# Reading an antibody interface on a winged helix domain

The surface covered by the starting binder includes parts of two helices and the neighbouring loops of a winged helix-turn-helix domain-containing protein from Marinilabiliales. The binder is an antibody Fv. All structures and outcomes here are computed predictions, untested by experiment.

Target: MMEKITQSEQIKKHLESGGTITALSALQIFGCMRLAARISELRKKDHLPIASRTVTNGDKRFSEYYLQHNLKTV

Starting design: VH: EVQLQQSGAELVKPGASVKLSCTASGFSITSYTIHWVKQRPEKGLEWIGRIDPKNGNTKYDPKFQDKATITADTSSNTAYLQLSSLTSEDTAVYYCAGAKYNIFVYWGQGTTLTVSS VL: DIQMTQSPASLSASVGETVTITCRASGNINSRLAWYQQKQGKSPQLLVYNANFLEDGVPSRFSGSGSGTQYSLKINSLQPEDFGSYYCQHTLNEPLTFGGGTKLEIK

A model of the two together, with the target as the first chain:
Amino acid sequence: MMEKITQSEQIKKHLESGGTITALSALQIFGCMRLAARISELRKKDHLPIASRTVTNGDKRFSEYYLQHNLKTV
Amino acid sequence: EVQLQQSGAELVKPGASVKLSCTASGFSITSYTIHWVKQRPEKGLEWIGRIDPKNGNTKYDPKFQDKATITADTSSNTAYLQLSSLTSEDTAVYYCAGAKYNIFVYWGQGTTLTVSS
Amino acid sequence: DIQMTQSPASLSASVGETVTITCRASGNINSRLAWYQQKQGKSPQLLVYNANFLEDGVPSRFSGSGSGTQYSLKINSLQPEDFGSYYCQHTLNEPLTFGGGTKLEIK
């Protein structure tokens, strides 16, 4: 049987590739209904430096999560 | 049990070289970056550099660029710190650490290096 | 390169007191900050990462806070096992740097 990748690992890979995620896109892309729980797991289990910002669409406000990529000394 | 086990204390003469080891058990070093940190007897932690064991890539603090060489052997699950042209300024405790996103999650027990004539 | 300035360098306190240790970064580190505890004769141990997340097994009397360039570690109701040295470290980019440390001694 092939190993299955958990929702948290799928979301982790998405964030590491530079992607962002909201509750809606987590459901649509990964079938994840509890994004905040997955984010909490990633922050605690993997020490992932996930930041969030509030985004709006009309009257609705929701969180968008992203991996904090900071200025690099190149 | 997850741990980083470091090699034992060293007493060496000025001008010599030394190679310290750091062996992981309970996890693969390829799951972390391996960092080396210097602590002089009274004060302070100084980052020396790190290796990514998956690809062998290294990065050093400029102060250690000509002093330190970091290597890893994934088959033995061990990272190494080589220090060259030793002086009394190299007398310190040296730690290895396993990191995720530059956060030092696991620390070895430290290796005391004494450089004395 | 980012420099970390930690204060105080030493601190005396009694069991049961609350203490605060601070770190300032020379540039914005976006909460990419860790705190370590080092008991005498031992290696450092991770306490706090990403400014305010406690590592598993760390007592809840420890808390981290701050943003931007200013960060704090607070220890409520000091216990005998809390005495030792504390270091902050930024995790933003290489080279990594540590604060100068704070030696917390029993009064």

Numbering runs sequentially along each chain, not by an antibody scheme. Binder residues are marked VH or VL, and unmarked residues are the target's.

Initially, VH Tyr101 hydrogen-bonds to Glu16 and rests against Leu48 and Pro49. VH Val105, VL Tyr49, VL Asn50 and VL Glu55 surround His47, while VL Phe53 meets Arg43 and VL Asn30 meets Gln68. Each trial mutates the baseline, the best design so far, and is compared with it.

## CDR-H3 and the light-chain loops

Do leucine in place of VH Tyr101 and aspartate in place of VL Glu55 disrupt association with the target? Yes, association is predicted to be disrupted, and no reliable pose emerges. Leucine cannot form tyrosine's hydrogen bond to Glu16, and the shorter aspartate may fall short of His47. Either could be responsible.

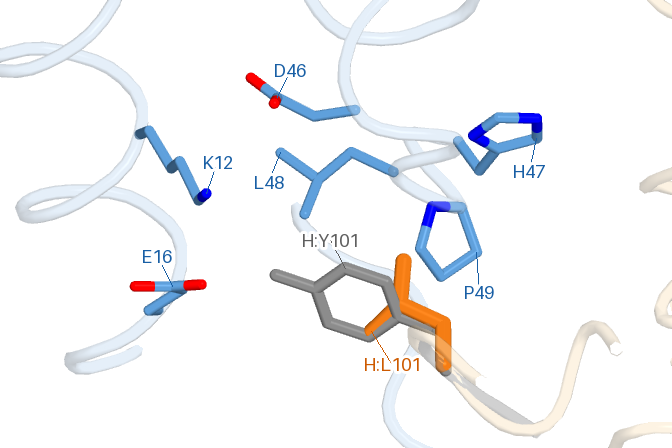
Leucine in place of VH Tyr101, overlaid on the baseline pose near Glu16, Leu48 and Pro49, with the old side chain gray, the new one orange and target residues blue. Each close-up shows one of several predicted models, with close polar atoms joined by dashes; some don't hold up in repeat predictions, and the text doesn't count them.

Are arginine in place of VH Lys100, aspartate in place of VL Asn30 and leucine in place of VL Arg32 a gain or a loss? Seemingly neither; the prediction is a wash. Where lysine only grazed the target, arginine forms a salt bridge with Asp46 and hydrogen bonds to His47 and the Lys45 backbone. VL Asp30 keeps the Gln68 contacts, and VL Leu32 adds His69 to Pro49. Extra contacts need not bring a net benefit.

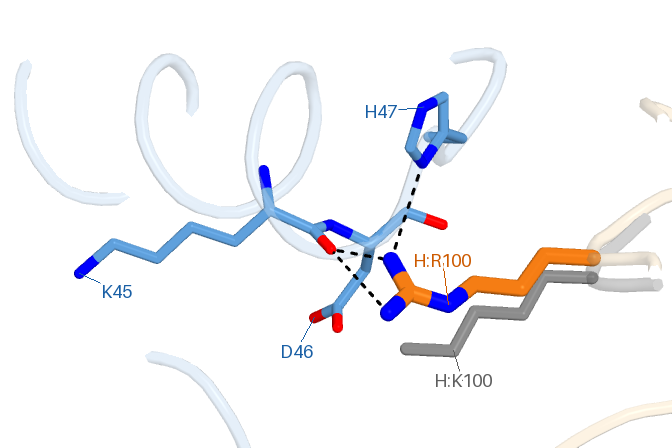
Arginine in place of VH Lys100, beside Lys45, Asp46 and His47.

Is binding increased, decreased or unchanged with leucine in place of both VH Tyr101 and VL Asn30? Computed binding is decreased, with no dependable pose. The original residues engaged Glu16 and Gln68. Both variants with VH Leu101 have now fared worse, which casts suspicion on it without isolating it.

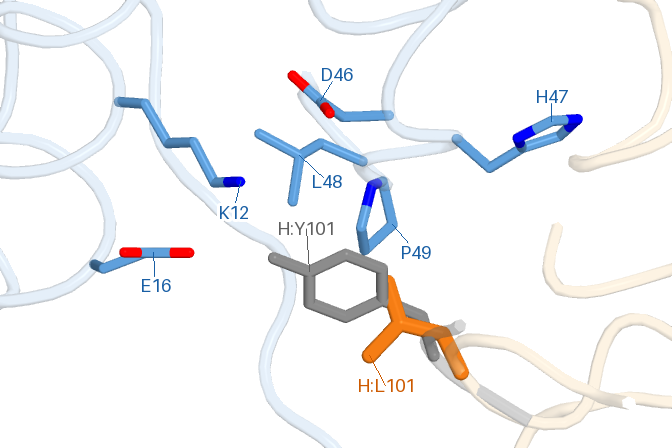
Leucine in place of VH Tyr101, with Glu16, His47, Leu48 and Pro49.

Do asparagine in place of VH Tyr101, leucine in place of VL Arg32 and isoleucine in place of VL Leu92 leave the target bound more firmly? No, it is modelled as bound about as firmly. Asparagine trades tyrosine's contacts for a hydrogen bond to the Asp46 backbone. VL Leu32 extends from Pro49 to Gln68 and His69, and VL Ile92 newly brushes His69. Tyrosine is thus replaceable here, perhaps because these contacts compensate.

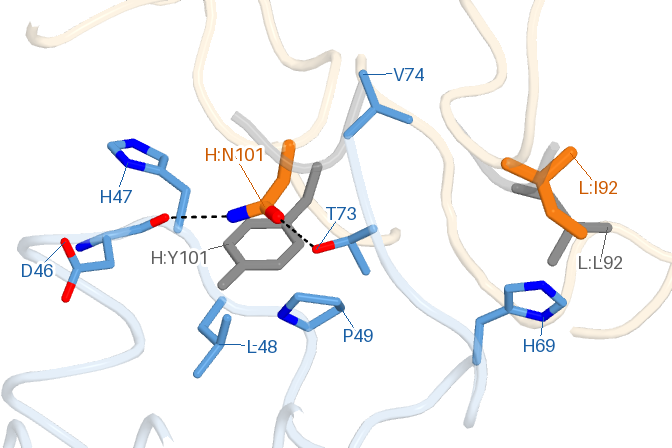
Asparagine in place of VH Tyr101 and isoleucine in place of VL Leu92, with Asp46, Pro49 and His69.

Do tyrosine in place of VL Asn30, valine in place of VL Leu33 and aspartate in place of VL Glu55 make a stronger binder? No, it is predicted to be weaker, and its pose is uncertain. Tyrosine brings bulk beside Gln68, while VL Leu33 had no steady contact to lose. The recurrence of VL Asp55 suggests that reaching His47 matters.

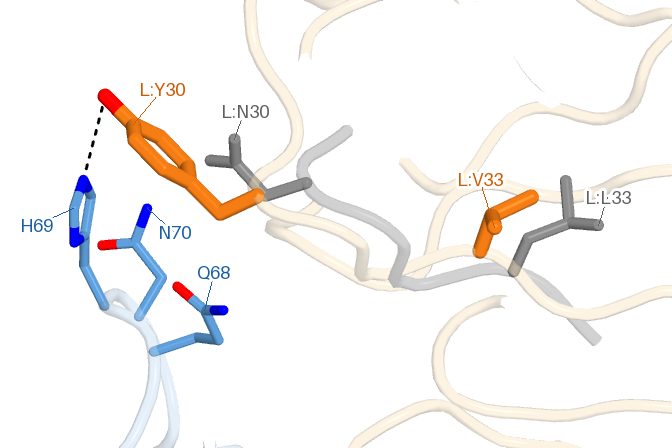
Tyrosine in place of VL Asn30 and valine in place of VL Leu33, near Gln68, His69 and Asn70.

Do phenylalanine in place of VH Tyr101 and proline in place of VL Leu54 reduce the hold on the target? Yes, the expected hold is reduced, and the binder cannot be placed reliably. Phenylalanine lacks the hydroxyl that can bond to Glu16. VL Leu54 made no steady contact, but proline could distort CDR-L2 between the residues meeting Arg43 and His47.

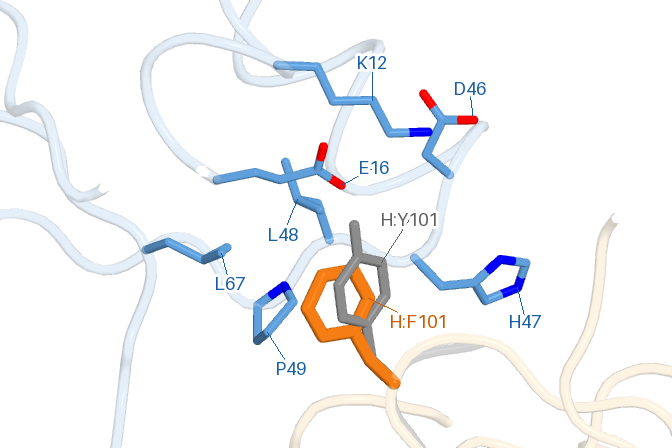
Phenylalanine in place of VH Tyr101, overlaid on the baseline pose near Glu16, Leu48 and Pro49.

Do leucine in place of VH Val105 and glutamate in place of VL Arg32 disrupt association? No, predicted association is essentially unaffected. Leucine still lies against His47 and glutamate against Pro49, although VL Asn30 loses its backbone hydrogen bond to Gln68. The Pro49 contact appears indifferent to charge.

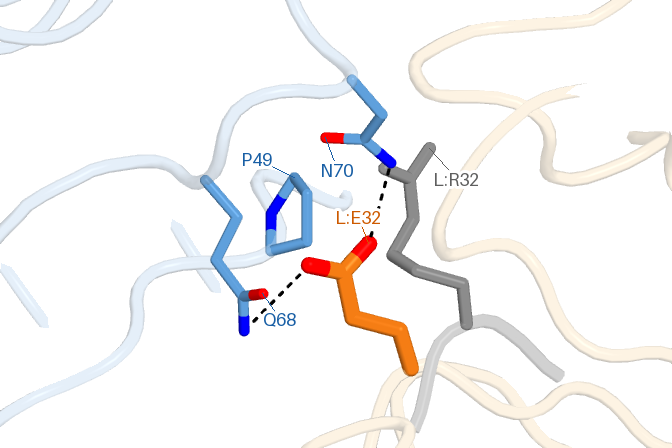
Glutamate in place of VL Arg32, near Pro49, Gln68 and Asn70.

## The heavy-chain loops and their VL neighbours

Are tyrosine in place of VH Arg50 and glycine in place of VH Asn102 a gain or a loss? Seemingly a large gain in predicted binding, and this becomes the baseline. Neither old residue touched the target steadily. Now tyrosine lies against Thr73 and glycine skims Leu71. VH Asp52 gains a hydrogen bond to Thr73, and VH Tyr101 reaches Leu67 and His69, though VL Asn30's backbone bond to Gln68 disappears. Together, the ring and the space freed by glycine may accommodate the target's C-terminal tail.

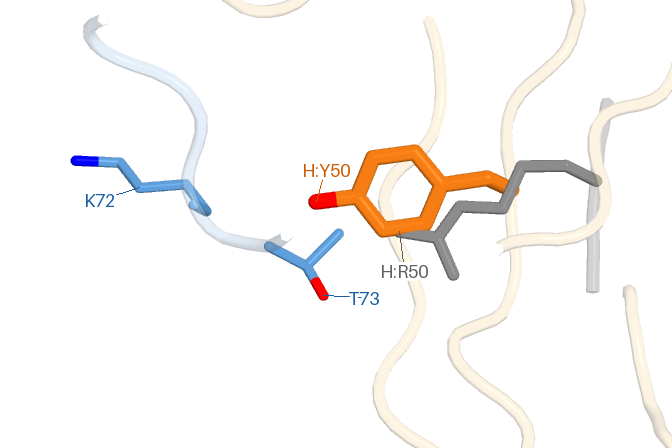
Tyrosine in place of VH Arg50, beside Lys72 and Thr73.

Is binding increased, decreased or unchanged with serine in place of VH Thr33 and leucine in place of VL Asn30? Computed binding is increased, and both mutations are carried forward. The new residues keep their respective contacts with Thr73 and Gln68, and VH Asp52 now also packs against Thr73, perhaps helped by serine's smaller size. However, VH Tyr101 loses packing with Leu67 and Val74, and VL Leu92 loses a backbone bond to Asn70, so the contacts explain the gain only partly.

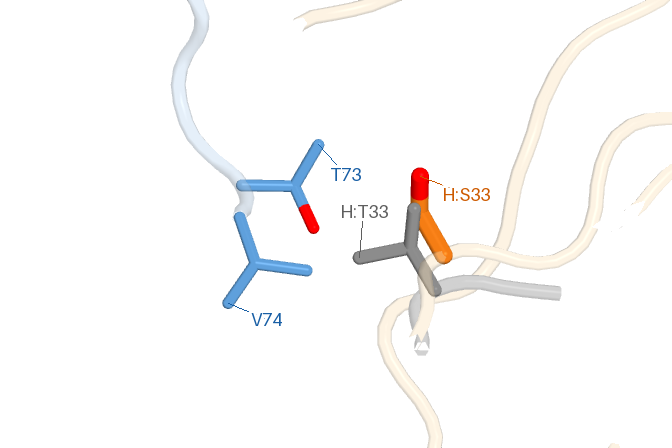
Serine in place of VH Thr33, near Thr73 and Val74.

Do arginine in place of VH Ser33, methionine in place of VH Gly102 and phenylalanine in place of VL Tyr49 leave the target bound more firmly? No, far less firmly, by prediction. Arginine still meets Thr73, but VH Tyr50 and VH Asp52 let go of it, and methionine loses glycine's light touch on Leu71 and Val74. The added bulk may displace the tail. Phenylalanine keeps His47 and meets Lys44, but loses the hydrogen bond to the Arg43 backbone.

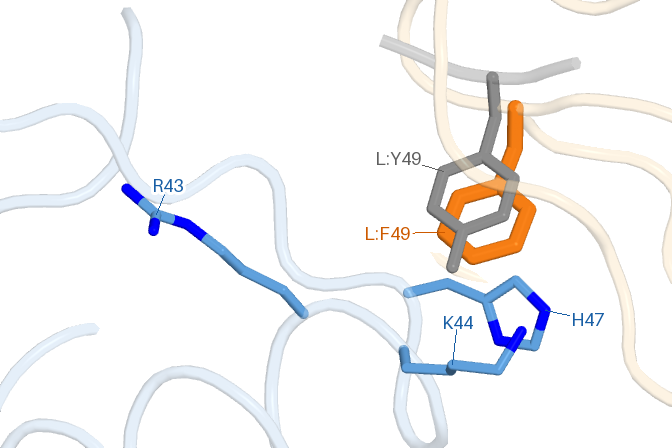
Phenylalanine in place of VL Tyr49, with Arg43, Lys44 and His47.

Do serine in place of VH Gly102 and valine in place of VL Asn93 make a stronger binder? No, it is modelled as much weaker. Both positions still only graze the tail, and VL Arg32 gains a hydrogen bond to His69. Yet VH Asp52 releases Thr73 and VH Lys59 releases Lys72. Even a small side chain at VH 102 may unsettle the tail, though valine could contribute.

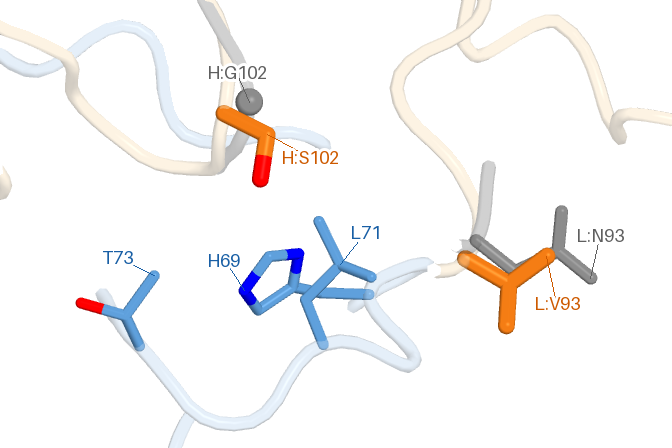
Serine in place of VH Gly102 and valine in place of VL Asn93, near His69, Leu71 and Thr73.

Do methionine in place of VH Lys100 and tryptophan in place of VL Glu94 reduce the hold? Yes, the predicted hold falls sharply. Methionine removes a positive charge near Lys12 and meets Asp46, which looks harmless. Tryptophan shifts glutamate's hydrogen bond from the Lys72 backbone to that of Leu71, and packs against Thr73 instead of Lys72. VH Ser33, VH Asp52 and VH Lys59 all lose packing with the tail, suggesting that the large ring intrudes.

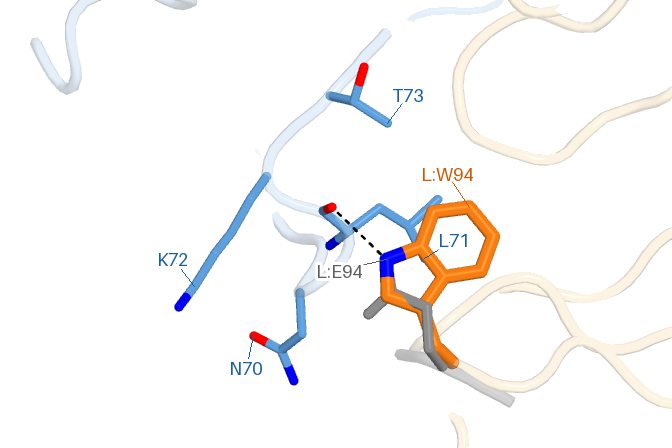
Tryptophan in place of VL Glu94, beside Leu71, Lys72 and Thr73.

Does proline in place of both VH Tyr32 and VH Lys100 disrupt association? Yes, the predicted disruption is severe, leaving no trustworthy pose. The tyrosine only brushed Val74 and the lysine sat near Lys12, so lost contacts explain little. Proline's constrained backbone may instead reshape CDR-H1 or CDR-H3.

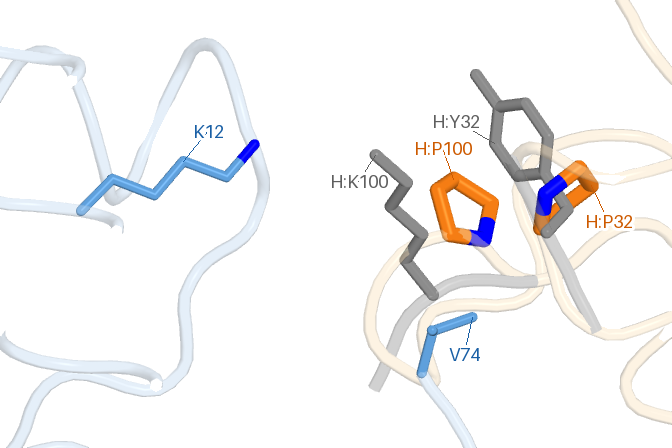
Proline in place of VH Tyr32 and VH Lys100, overlaid on the baseline pose near Lys12 and Val74.

## Around Thr73 and His47

Are aspartate in place of VH Ser33, glutamate in place of VH Asp52 and lysine in place of VL Glu55 a gain or a loss? Seemingly a heavy loss in computed binding, with the pose unresolved. The VH mutations may crowd negative charges where the old residues met Thr73. Lysine, meanwhile, cannot accept a hydrogen bond from His47 as glutamate can.

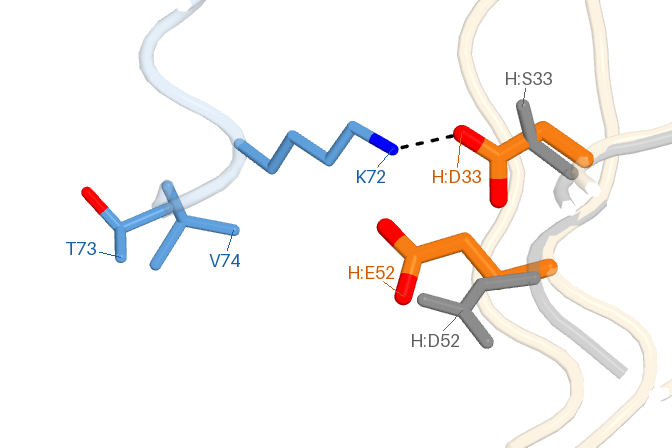
Aspartate in place of VH Ser33 and glutamate in place of VH Asp52, near Lys72, Thr73 and Val74.

Is binding increased, decreased or unchanged with leucine in place of VH Ala99, arginine in place of VH Tyr101 and threonine in place of VL Asn50? It is predicted to be greatly decreased, and no convincing pose forms. Arginine probably fits poorly where the ring linked Glu16, Leu48, Pro49 and His69. Leucine may also crowd Val74, which alanine just touched, and threonine alters a contact with Pro49.

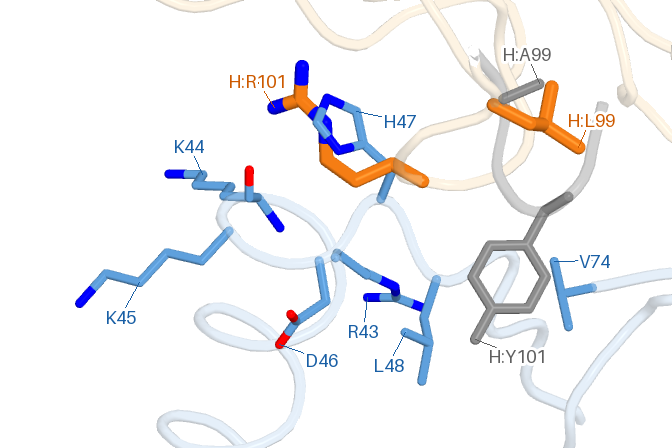
Leucine in place of VH Ala99 and arginine in place of VH Tyr101, overlaid on the baseline pose near His47, Leu48 and Val74.

Do tyrosine in place of VH Ser33 and arginine in place of VL Phe53 leave the target bound more firmly? No, much less firmly in the prediction. Tyrosine adds Val74 packing and a hydrogen bond to the Thr73 backbone, but the pose shifts, and VH Tyr50 and VH Asp52 lose Thr73. Arginine puts a like charge against Arg43, where a neutral ring lay. Crowding and repulsion are both plausible causes.

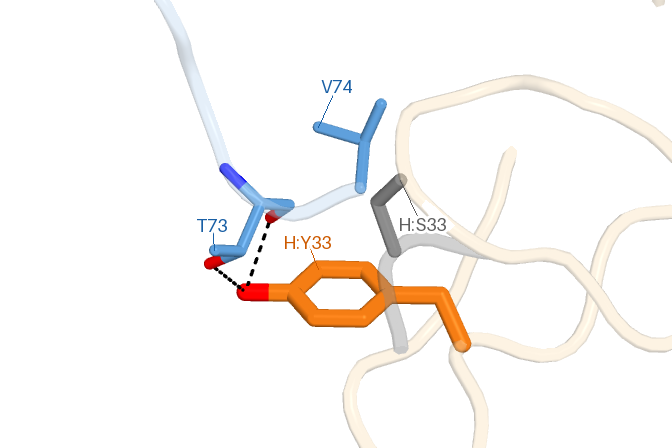
Tyrosine in place of VH Ser33, beside Thr73 and Val74.

Do leucine in place of VH Ile103, leucine in place of VH Val105 and aspartate in place of VL Asn50 make a stronger binder? Yes, it is predicted to be stronger, and it becomes the baseline. Both leucines keep contact with His47, while aspartate touches Pro49 more lightly than asparagine did. VH Tyr101 regains Leu67 and Val74, and VL Leu92 meets His69, although VH Asp52 retains only its hydrogen bond to Thr73. Subtle repacking may explain the gain. VH Leu105 also appeared in an earlier neutral trial, and no single mutation can take the credit.

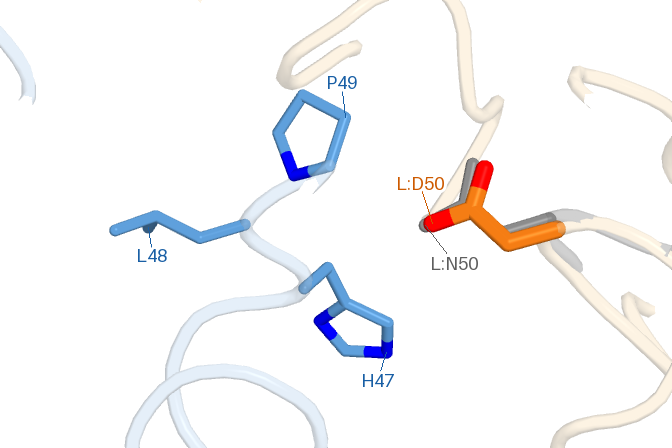
Aspartate in place of VL Asn50, near His47, Leu48 and Pro49.

## The whole interface

The best design carries VH Ser33, Tyr50, Gly102, Leu103 and Leu105, with VL Leu30 and Asp50. It has a confidently modelled interface and is predicted to bind far better than the start.

Final design: VH: EVQLQQSGAELVKPGASVKLSCTASGFSITSYSIHWVKQRPEKGLEWIGYIDPKNGNTKYDPKFQDKATITADTSSNTAYLQLSSLTSEDTAVYYCAGAKYGLFLYWGQGTTLTVSS VL: DIQMTQSPASLSASVGETVTITCRASGNILSRLAWYQQKQGKSPQLLVYDANFLEDGVPSRFSGSGSGTQYSLKINSLQPEDFGSYYCQHTLNEPLTFGGGTKLEIK

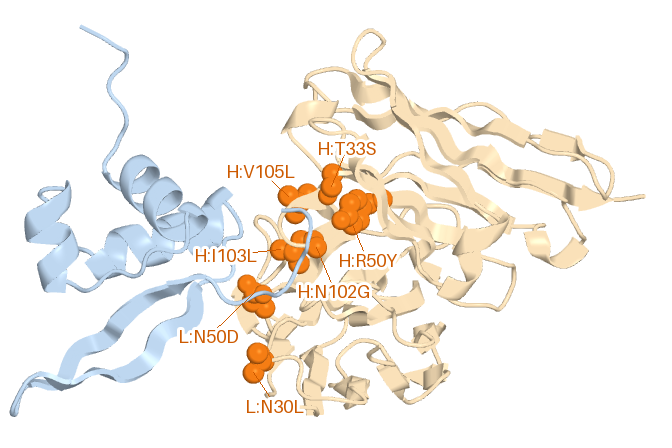
The final complex, with the target pale blue, the binder pale orange and side chains that differ from the start as orange spheres.

Because mutations came in groups, preferences at individual positions remain inferences. The predictions favor tyrosine at VH 101, spanning Glu16, Leu48, Pro49 and the tail, although asparagine was tolerated in one early combination. Around His47, they favor aliphatic side chains at VH 103 and VH 105 and glutamate's reach at VL 55. At Arg43, they favor tyrosine at VL 49 for its hydrogen bond and a neutral ring at VL 53.

Along the tail, they favor a small residue at VH 33, tyrosine at VH 50 and aspartate at VH 52 around Thr73, with glycine at VH 102 and glutamate at VL 94 bonding to the Lys72 backbone. VL 32 appears permissive. They disfavor added bulk that loosens the hold on Thr73, prolines at the loop positions tried, positive charge facing Arg43, and shortening or reversing the charge of the side chain at VL 55.